# Side-chain swaps in an antibody Fv against a LAGLIDADG domain protein

The target was a homing endonuclease LAGLIDADG domain-containing protein from Burkholderiales.

Target sequence: MNNLTSVVVPEPAQFYCEADERNFFTWLSGIDGISKYVGTQSGLNLTIPTPMDRGSFYDLVGLLSRYSLDLKCLRPLTINHPDQWFTDKKNYWYEKVFSS

Starting Fv, numbered sequentially along each chain: VH: EVQLVQSGAEVKKPGESLKISCKGSGYSLFKIFIGWVRQMPGKGLEWMGIILLALGKTRYSPSFQGQVTISADKSITTAYLQWSSLKASDTAMYYCARIDFLKADSDSLLWGQGTLVTVSS VL: DIVMTQTPLSSPVTLGQPASISCRSSQSLEISNGTIDLSWLQQRPGQPPRLLIYEGSNRASGVPDRFSGSGAGTDFTLKISRVEAEDVGVYYCMQMQIHKLTFGGGTKVEIK

Predicted structure:
């Protein structure tokens, strides 16, 4: 059973060329754990069936990290996750997701 | 106003191959998905598959996996639906749908006019 | 996979009277931000489908206000407050995802 969780991720402040924008959206669209996204004034509103698989979450972390985007929006995907990996402090992204 | 134009009606015999097209117009289609939908005579809408036009990356409905090929030529903003060997049961109307997920409103979904495929001996 | 079941299969309606179409999903379509992941399509005879309602209750551009969508959880309704001749056709509930589309079986609205 999946709950549909909304996560609003920031868009990059700018894309330096068409290929840059294409890379961002084709990476995003390739993440199997994301059902859809919708553009909003606050950023991209992702709809994600939770609990999210590791691979999809890792790809999402990678995308946001490569574009230097704030990872705090990803907290709802980790907090009640049955897999302890999602709250393991040894992950390189842990501090960026959970910092205040 | 039609920005999504499908190829014309086809009359074919069982065993023949067929490739039908769905051509979009507009700038920056790299965020655009094309869905293919079958409607058999008197029946409802059936999702066949969806393709991210810019990359040619395709997902198929389980019912159609291995039955058809969906592909794209991004240089002319065109998606294709293709059979290697048609069956009489492939007789149907085939729609393409342009999907822009960045939109939530009326602009999120646009339909082609449909391509009628008739397969008979 | 989500299954969407529409009732009734056919809805003959007297001109000017209301029509009500139900869609039931096998899983909740409520998103944690309060929106509904469900759309409604209209297909008039001989025409491609068109978007009527998005996100459960929002009318698409050019759709008359006699069309309304409602629902929560797994149960959703499309209502036509006063059916007009141009409303004849088949209505589908739908979910659009980047990896798949899901349609209800359709409900035919016709004038009796």
């Amino acid at each position: 059973m999946n709950n549909l969780t909304s996560v609003v991720v920031p868009e990059p402040a700018q894309f330096y060329c068409e290929a840059d924008e294409r890379n961002f959206f084709t990476w995003l669209s390739g993440i199997d754990g994301i059902s859809k996204y919708v553009g909003t004034q606050s950023g991209l509103n992702l709809t994600i069936p939770t609990p999210m698989d590791r691979g999809s979450f890792y790809d999402l972390v990678g995308l946001l990290s490569r574009y230097s985007l704030d990872l705090k929006c990803l907290r709802p995907l980790t907090i009640n996750h049955p897999d302890q990996w999602f709250t393991d402090k040894k992950n390189y992204w842990y501090e960026k997701v959970f910092s205040s | 106003e039609v920005q999504l134009v499908q190829s014309g009606a086809e009359v074919k015999k069982p065993g023949e191959s067929l490739k039908i097209s769905c051509k979009g117009s507009g700038y920056s289609l790299f965020k655009i998905f094309i869905g293919w939908v079958r409607q058999m005579p008197g029946k409802g809408l059936e999702w066949m598959g969806i393709i991210l036009l810019a990359l040619g990356k395709t997902r198929y409905s389980p019912s159609f996996q291995g039955q058809v090929t969906i592909s794209a030529d991004k240089s002319i903003t065109t998606a294709y639906l293709q059979w290697s060997s048609l069956k009489a049961s492939d007789t149907a109307m085939y729609y393409c749908a342009r999907i822009d997920f960045l939109k939530a409103d009326s602009d999120s979904l646009l339909w082609g006019q449909g391509t009628l495929v008739t397969v008979s001996s | 996979d989500i299954v969407m079941t529409q009732t009734p299969l056919s809805s003959p309606v007297t001109l000017g009277q209301p029509a009500s179409i139900s869609c039931r999903s096998s899983q909740s379509l409520e998103i944690s931000n309060g929106t509904i992941d469900l759309s409604w399509l209209q297909q008039r005879p001989g025409q491609p489908p068109r978007l009527l309602i998005y996100e459960g209750s929002n009318r698409a551009s050019g759709v008359p206000d006699r069309f309304s969508g409602s629902g929560a959880g797994t149960d959703f309704t499309l209502k036509i407050s006063r059916v007009e001749a141009e409303d004849v056709g088949v209505y589908y509930c739908m979910q659009m995802q980047i990896h798949k589309l899901t349609f209800g079986g359709g409900t035919k609205v016709e004038i009796k």

Every structure and outcome here came from computation, and none from measurement.

1. When light-chain Leu29 to Thr and Asn33 to Leu entered the starting design, predicted binding was greatly weakened. Leu29 had only grazed target Leu4, while Asn33 had hydrogen-bonded to target Ser6, which a leucine side chain cannot do. The variant could not be placed reliably on the target, so the cause stayed uncertain. The start remained the incumbent, the best design so far.

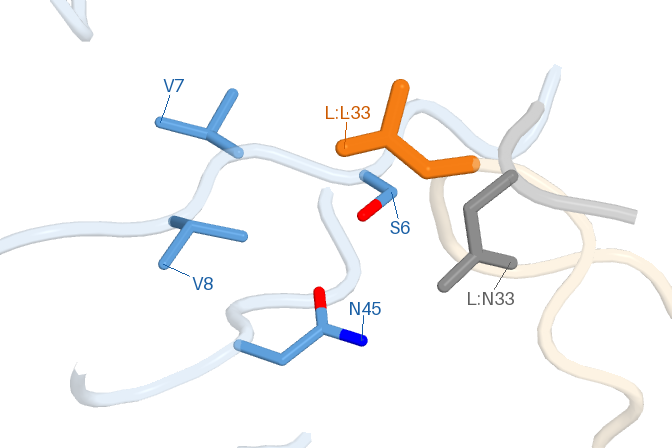
Light-chain Asn33 to Leu, overlaid on the earlier pose, with the old side chain gray, the new one orange, and target Ser6, Val7, Val8 and Asn45 blue. Throughout, dashed lines are the polar contacts of just the one model drawn; only those that persist from model to model count as bonds in the text.

2. Given heavy-chain Ala54 to Arg and light-chain Ile98 to Leu, the model expected diminished binding. Arg54 reached target Thr26 but brought its positive charge close to target Arg22. Leu98 kept a backbone hydrogen bond to target Ser35, yet lay against target Gly33 and Pro49 instead of Ser29 and Lys36. The salt bridge from heavy-chain Lys31 to target Glu21 also vanished. Repulsion, altered fit or both could have been responsible.

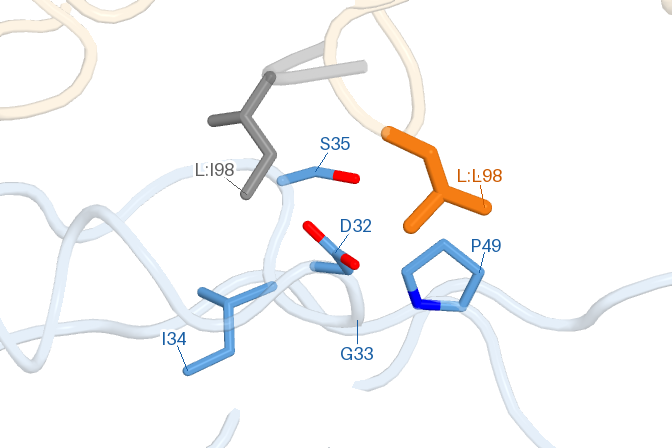
Light-chain Ile98 to Leu, with the old binder overlaid on the new pose, near target Gly33, Ser35 and Pro49.

3. With heavy-chain Leu52 to Val and light-chain Gln97 to Leu, the incumbent was predicted to remain the better binder. Heavy-chain position 52 made little contact either way, and Leu97 added target Leu4 to its contact with Ser35. Nearby, however, light-chain Ile98 left target Ser29, and light-chain His99 lost hydrogen bonds to the target backbone at Ile31 and Ile34. Disturbing that loop plausibly outweighed the added packing.

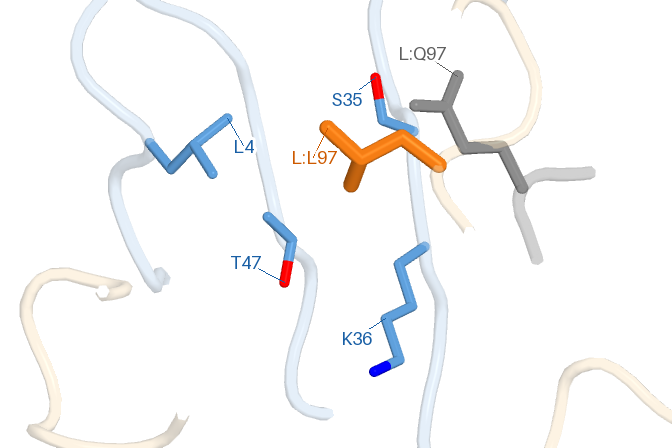
Light-chain Gln97 to Leu, with target Leu4, Ser35, Lys36 and Thr47.

4. Introducing heavy-chain Leu102 to Tyr brought an improvement in predicted binding. Leucine had rested on target Phe25 and Tyr37, with a backbone hydrogen bond to target Gly39. Tyrosine kept these, extended its packing to target Glu11, Gly39 and Leu44, and hydrogen-bonded to Glu11. A large ring with a polar tip apparently suited this hydrophobic patch with an acidic edge. The variant became the incumbent.

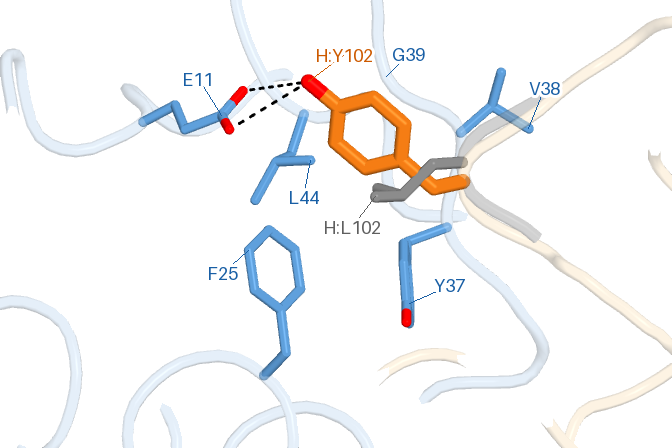
Heavy-chain Leu102 to Tyr among target Glu11, Phe25, Tyr37, Gly39 and Leu44.

5. In the heavy-chain Arg59 to Ala variant, modelled recognition of the target was intact. Arginine had formed a salt bridge with target Asp32, and alanine made no lasting contact. The bridge therefore seemed to contribute little, as can happen when water competes for the charges. The incumbent stayed.

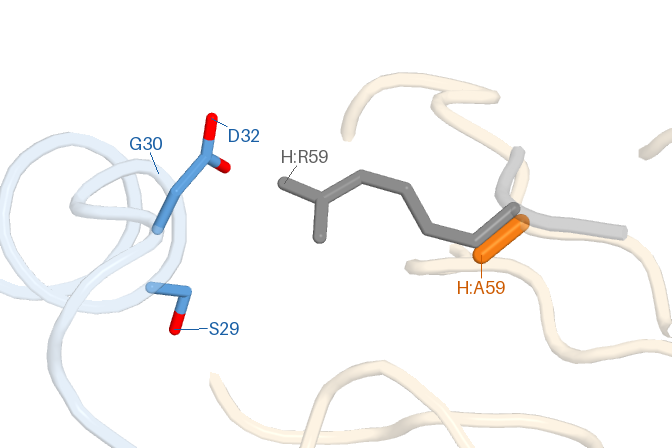
Heavy-chain Arg59 to Ala, with target Ser29, Gly30 and Asp32.

6. When heavy-chain Phe30 to Thr and Lys31 to Arg were introduced, predicted binding was essentially unchanged. Thr30 gave up target Glu18 but still touched Glu21 and Arg22, and heavy-chain Ala54 now met that arginine too. Arg31 stayed against target Phe25 without lysine's salt bridge to target Glu21. Gains and losses may have cancelled, and neither swap was kept from this step.

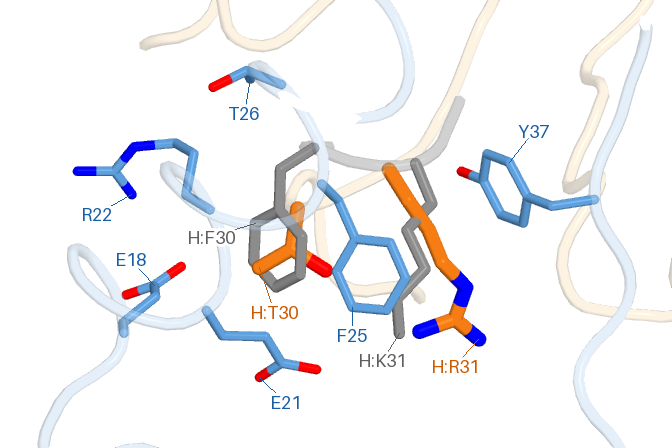
Heavy-chain Phe30 to Thr and Lys31 to Arg, near target Glu18, Glu21, Arg22 and Phe25.

7. Given heavy-chain Phe30 to Thr and Leu55 to Ser, the model expected improved binding. The contacts of heavy-chain Thr30 and Ala54 changed as in step 6, while Ser55 touched target Thr26 just as leucine had. Small polar groups may have suited this polar helix face better than bulky hydrophobic ones, but the contacts did not clearly explain the gain, and neither swap was tested alone. Both were carried forward.

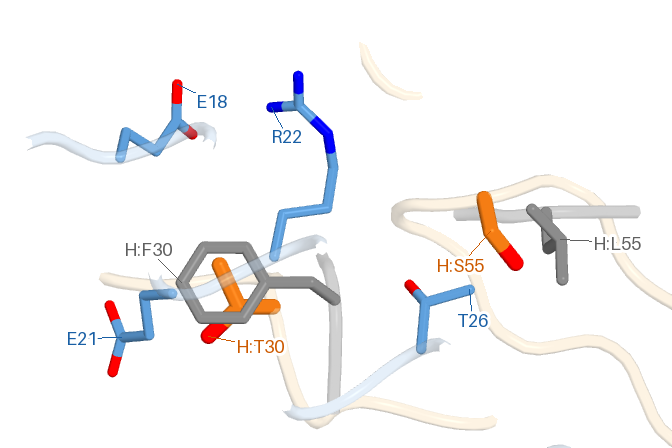
Heavy-chain Phe30 to Thr and Leu55 to Ser, with target Glu18, Glu21, Arg22 and Thr26.

8. With heavy-chain Phe33 to Thr and light-chain Asp37 to Gln, the incumbent remained the better predicted binder. Thr33 lost the ring's contact with target Ser29. Neutral Gln37 hydrogen-bonded to target Ser35 and lay against target Lys36, but could not replace aspartate's salt bridge to that lysine. Heavy-chain Leu52 and Ser55 also parted from target Thr26. Either swap could have carried the cost.

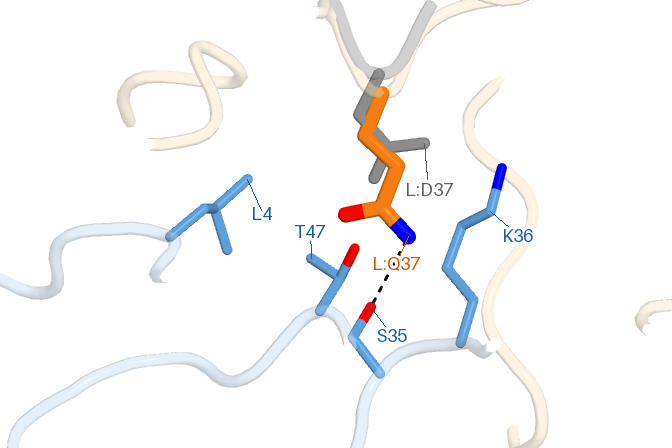
Light-chain Asp37 to Gln, with target Leu4, Ser35, Lys36 and Thr47.

9. Introducing heavy-chain Lys57 to Leu and light-chain Gln97 to Thr gave an improvement in computed binding. Lys57 had leaned on target Thr26, whereas Leu57 met target Ser29. Thr97 still touched target Ser35, without glutamine's hydrogen bond. Heavy-chain Thr30 and Ser55 gained hydrogen bonds to target Glu21 and Thr26, respectively, and heavy-chain Ala104 reached target Val38. Better seating along the helix may have helped, though the credit could not be divided. Both swaps joined the incumbent.

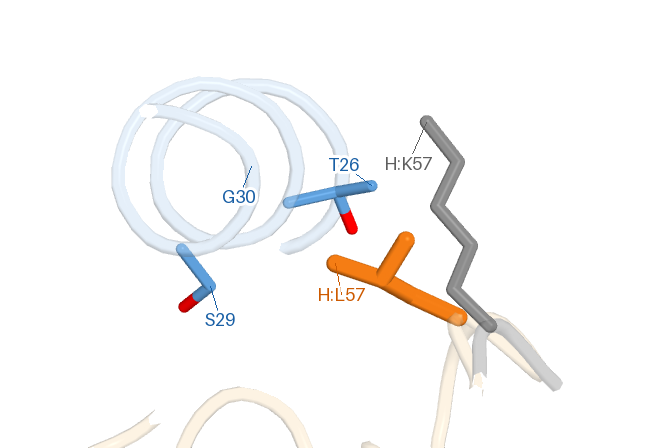
Heavy-chain Lys57 to Leu, with target Thr26, Ser29 and Gly30.

10. In the variant with heavy-chain Phe33 to Ser and Ala54 to Glu, predicted recognition was poorer. Glu54 formed a salt bridge with target Arg22, but Ser33 lost contact with target Ser29, and heavy-chain Thr30 lost its hydrogen bond to target Glu21. Together with step 8, this suggested that the Phe33 ring mattered, although neither step isolated it. The incumbent stood.

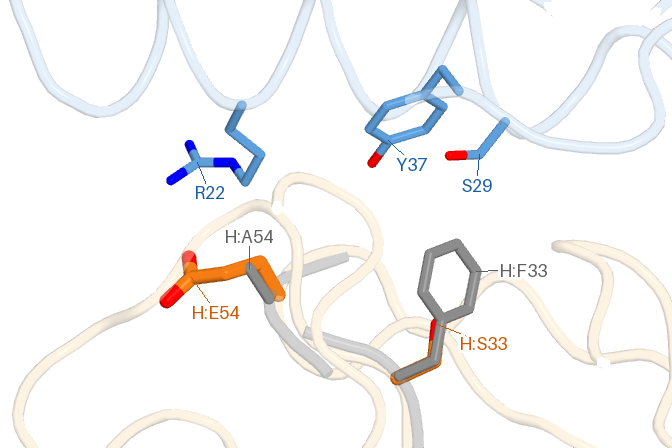
Heavy-chain Ala54 to Glu and Phe33 to Ser, with target Arg22, Ser29 and Tyr37.

11. With heavy-chain Arg59 to Gln, the incumbent was roughly matched in predicted binding. Glutamine gave up the salt bridge to target Asp32 and merely brushed that residue and target Ser29. As with alanine, the charge appeared dispensable. Arginine stayed in place.

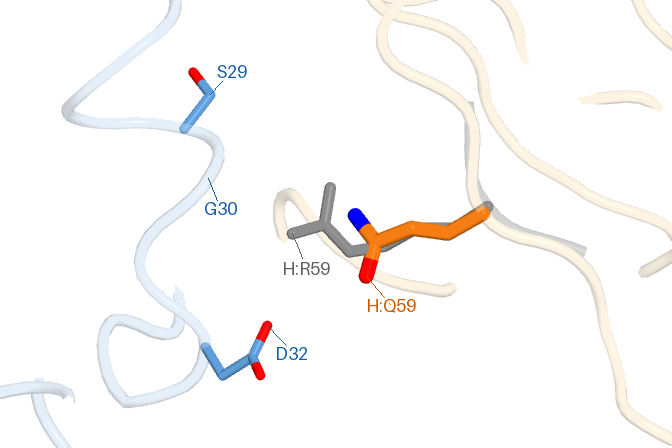
Heavy-chain Arg59 to Gln, with target Ser29, Gly30 and Asp32.

12. Introducing light-chain Glu30 to Thr and Ile98 to Pro produced a steep decline in predicted binding. Light-chain position 30 only skimmed target Leu4, before and after. Ile98, however, had nestled against target Ser29, Ile34, Lys36 and Tyr37 and bonded backbone to backbone with target Ser35. Proline touched only target Ser35 and Tyr37 and lost that hydrogen bond. With its rigid ring and missing amide hydrogen, it was the likelier cause. Both swaps were dropped.

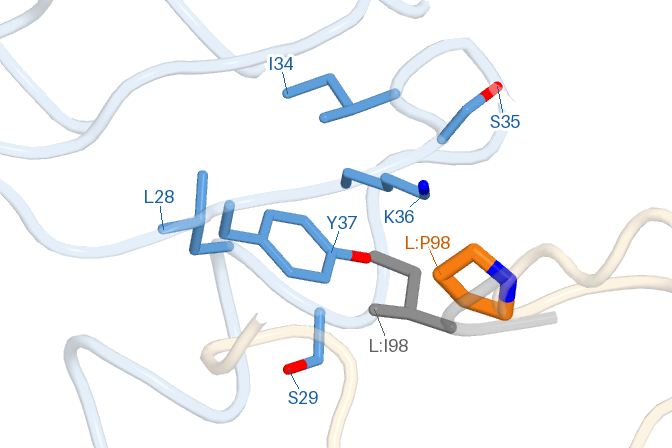
Light-chain Ile98 to Pro among target Ser29, Ile34, Ser35, Lys36 and Tyr37.

13. In the variant with light-chain Glu30 to Thr and Ser32 to Thr, modelled recognition was about the same. Thr32 preserved serine's hydrogen bonds to the target backbone at Leu4 and Ser6, and added contact with target Thr5. Light-chain Thr30 again hardly engaged the target, and its tolerance here strengthened the case against proline in step 12. The incumbent was retained.

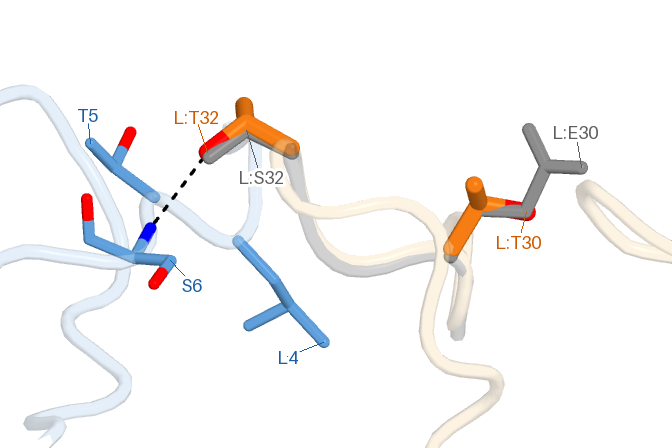
Light-chain Ser32 to Thr and Glu30 to Thr, with target Leu4, Thr5 and Ser6.

14. When heavy-chain Phe33 to Tyr and Ser55 to Gly were introduced, predicted binding hardly shifted. Tyr33 kept the ring on target Ser29, reached target Tyr37 and hydrogen-bonded to both. Gly55 gave up serine's hydrogen bond to target Thr26, and heavy-chain Tyr102 lost contact with target Phe25. These changes may have offset one another, and neither swap was adopted.

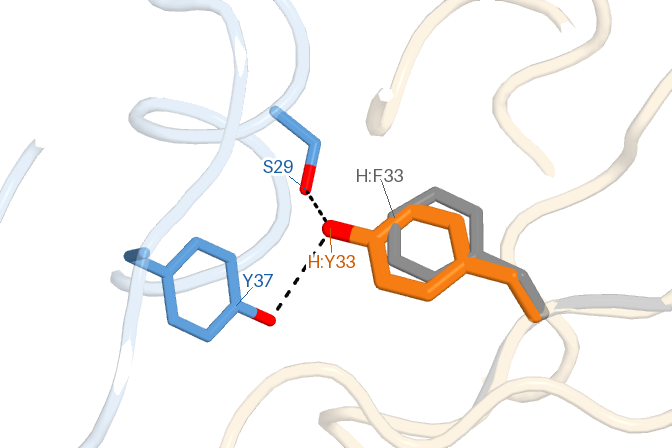
Heavy-chain Phe33 to Tyr, with target Ser29 and Tyr37.

15. Given heavy-chain Phe33 to His and light-chain Ile98 to Pro, the model expected sharply diminished binding. No dependable arrangement of the complex emerged, so new contacts could not be read. Proline had probably disrupted the pairing with target Ser35 again, though replacing the phenylalanine against target Ser29 may have contributed. The incumbent stayed.

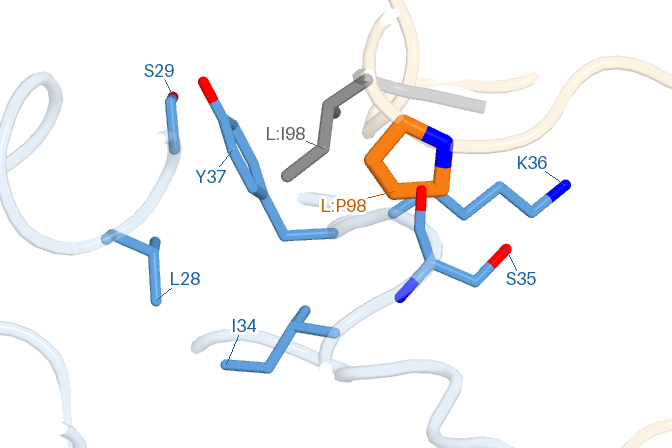
Light-chain Ile98 to Pro, overlaid on the earlier pose, near target Ser29, Ile34, Ser35, Lys36 and Tyr37.

The best design overall came from step 9 and was predicted to bind far better than the start, with a confidently modelled interface. It carried heavy-chain Phe30 to Thr, Leu55 to Ser, Lys57 to Leu and Leu102 to Tyr, plus light-chain Gln97 to Thr.

Final Fv: VH: EVQLVQSGAEVKKPGESLKISCKGSGYSLTKIFIGWVRQMPGKGLEWMGIILLASGLTRYSPSFQGQVTISADKSITTAYLQWSSLKASDTAMYYCARIDFYKADSDSLLWGQGTLVTVSS VL: DIVMTQTPLSSPVTLGQPASISCRSSQSLEISNGTIDLSWLQQRPGQPPRLLIYEGSNRASGVPDRFSGSGAGTDFTLKISRVEAEDVGVYYCMQMTIHKLTFGGGTKVEIK

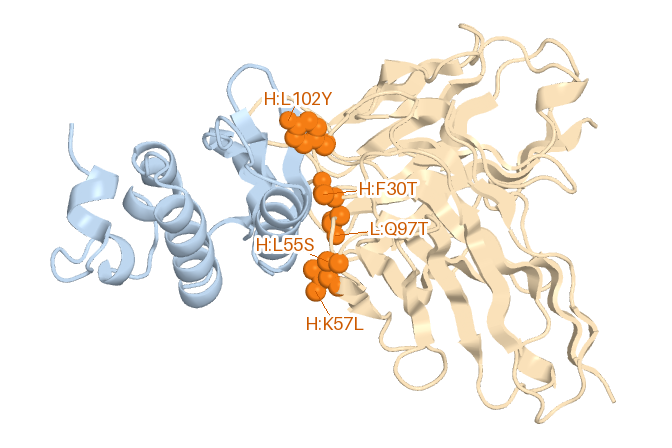
The final complex, with the target pale blue, the binder pale orange, and side chains that differ from the start as orange spheres.

On the heavy chain, the predictions favored tyrosine at 102, spanning target Phe25, Leu44 and Glu11, the only gain traced to a single swap. They also favored an aromatic ring, phenylalanine or perhaps tyrosine, at heavy-chain 33 against target Ser29. Paired swaps supported small hydroxyl-bearing residues at heavy-chain 30 and 55, facing target Glu21 and Thr26, and leucine at heavy-chain 57. Heavy-chain 59 needed no charge.

On the light chain, the favored designs held the target's backbone through Ile98, His99 and serine or threonine at 32, with Thr97 against target Ser35 and Asp37 paired with target Lys36. The clearest thing to avoid was proline at light-chain 98. Less certainly, since each came with another swap, the predictions disfavored small residues at heavy-chain 33, either charge at heavy-chain 54, threonine at light-chain 29, and leucine at light-chain 33, 97 or 98.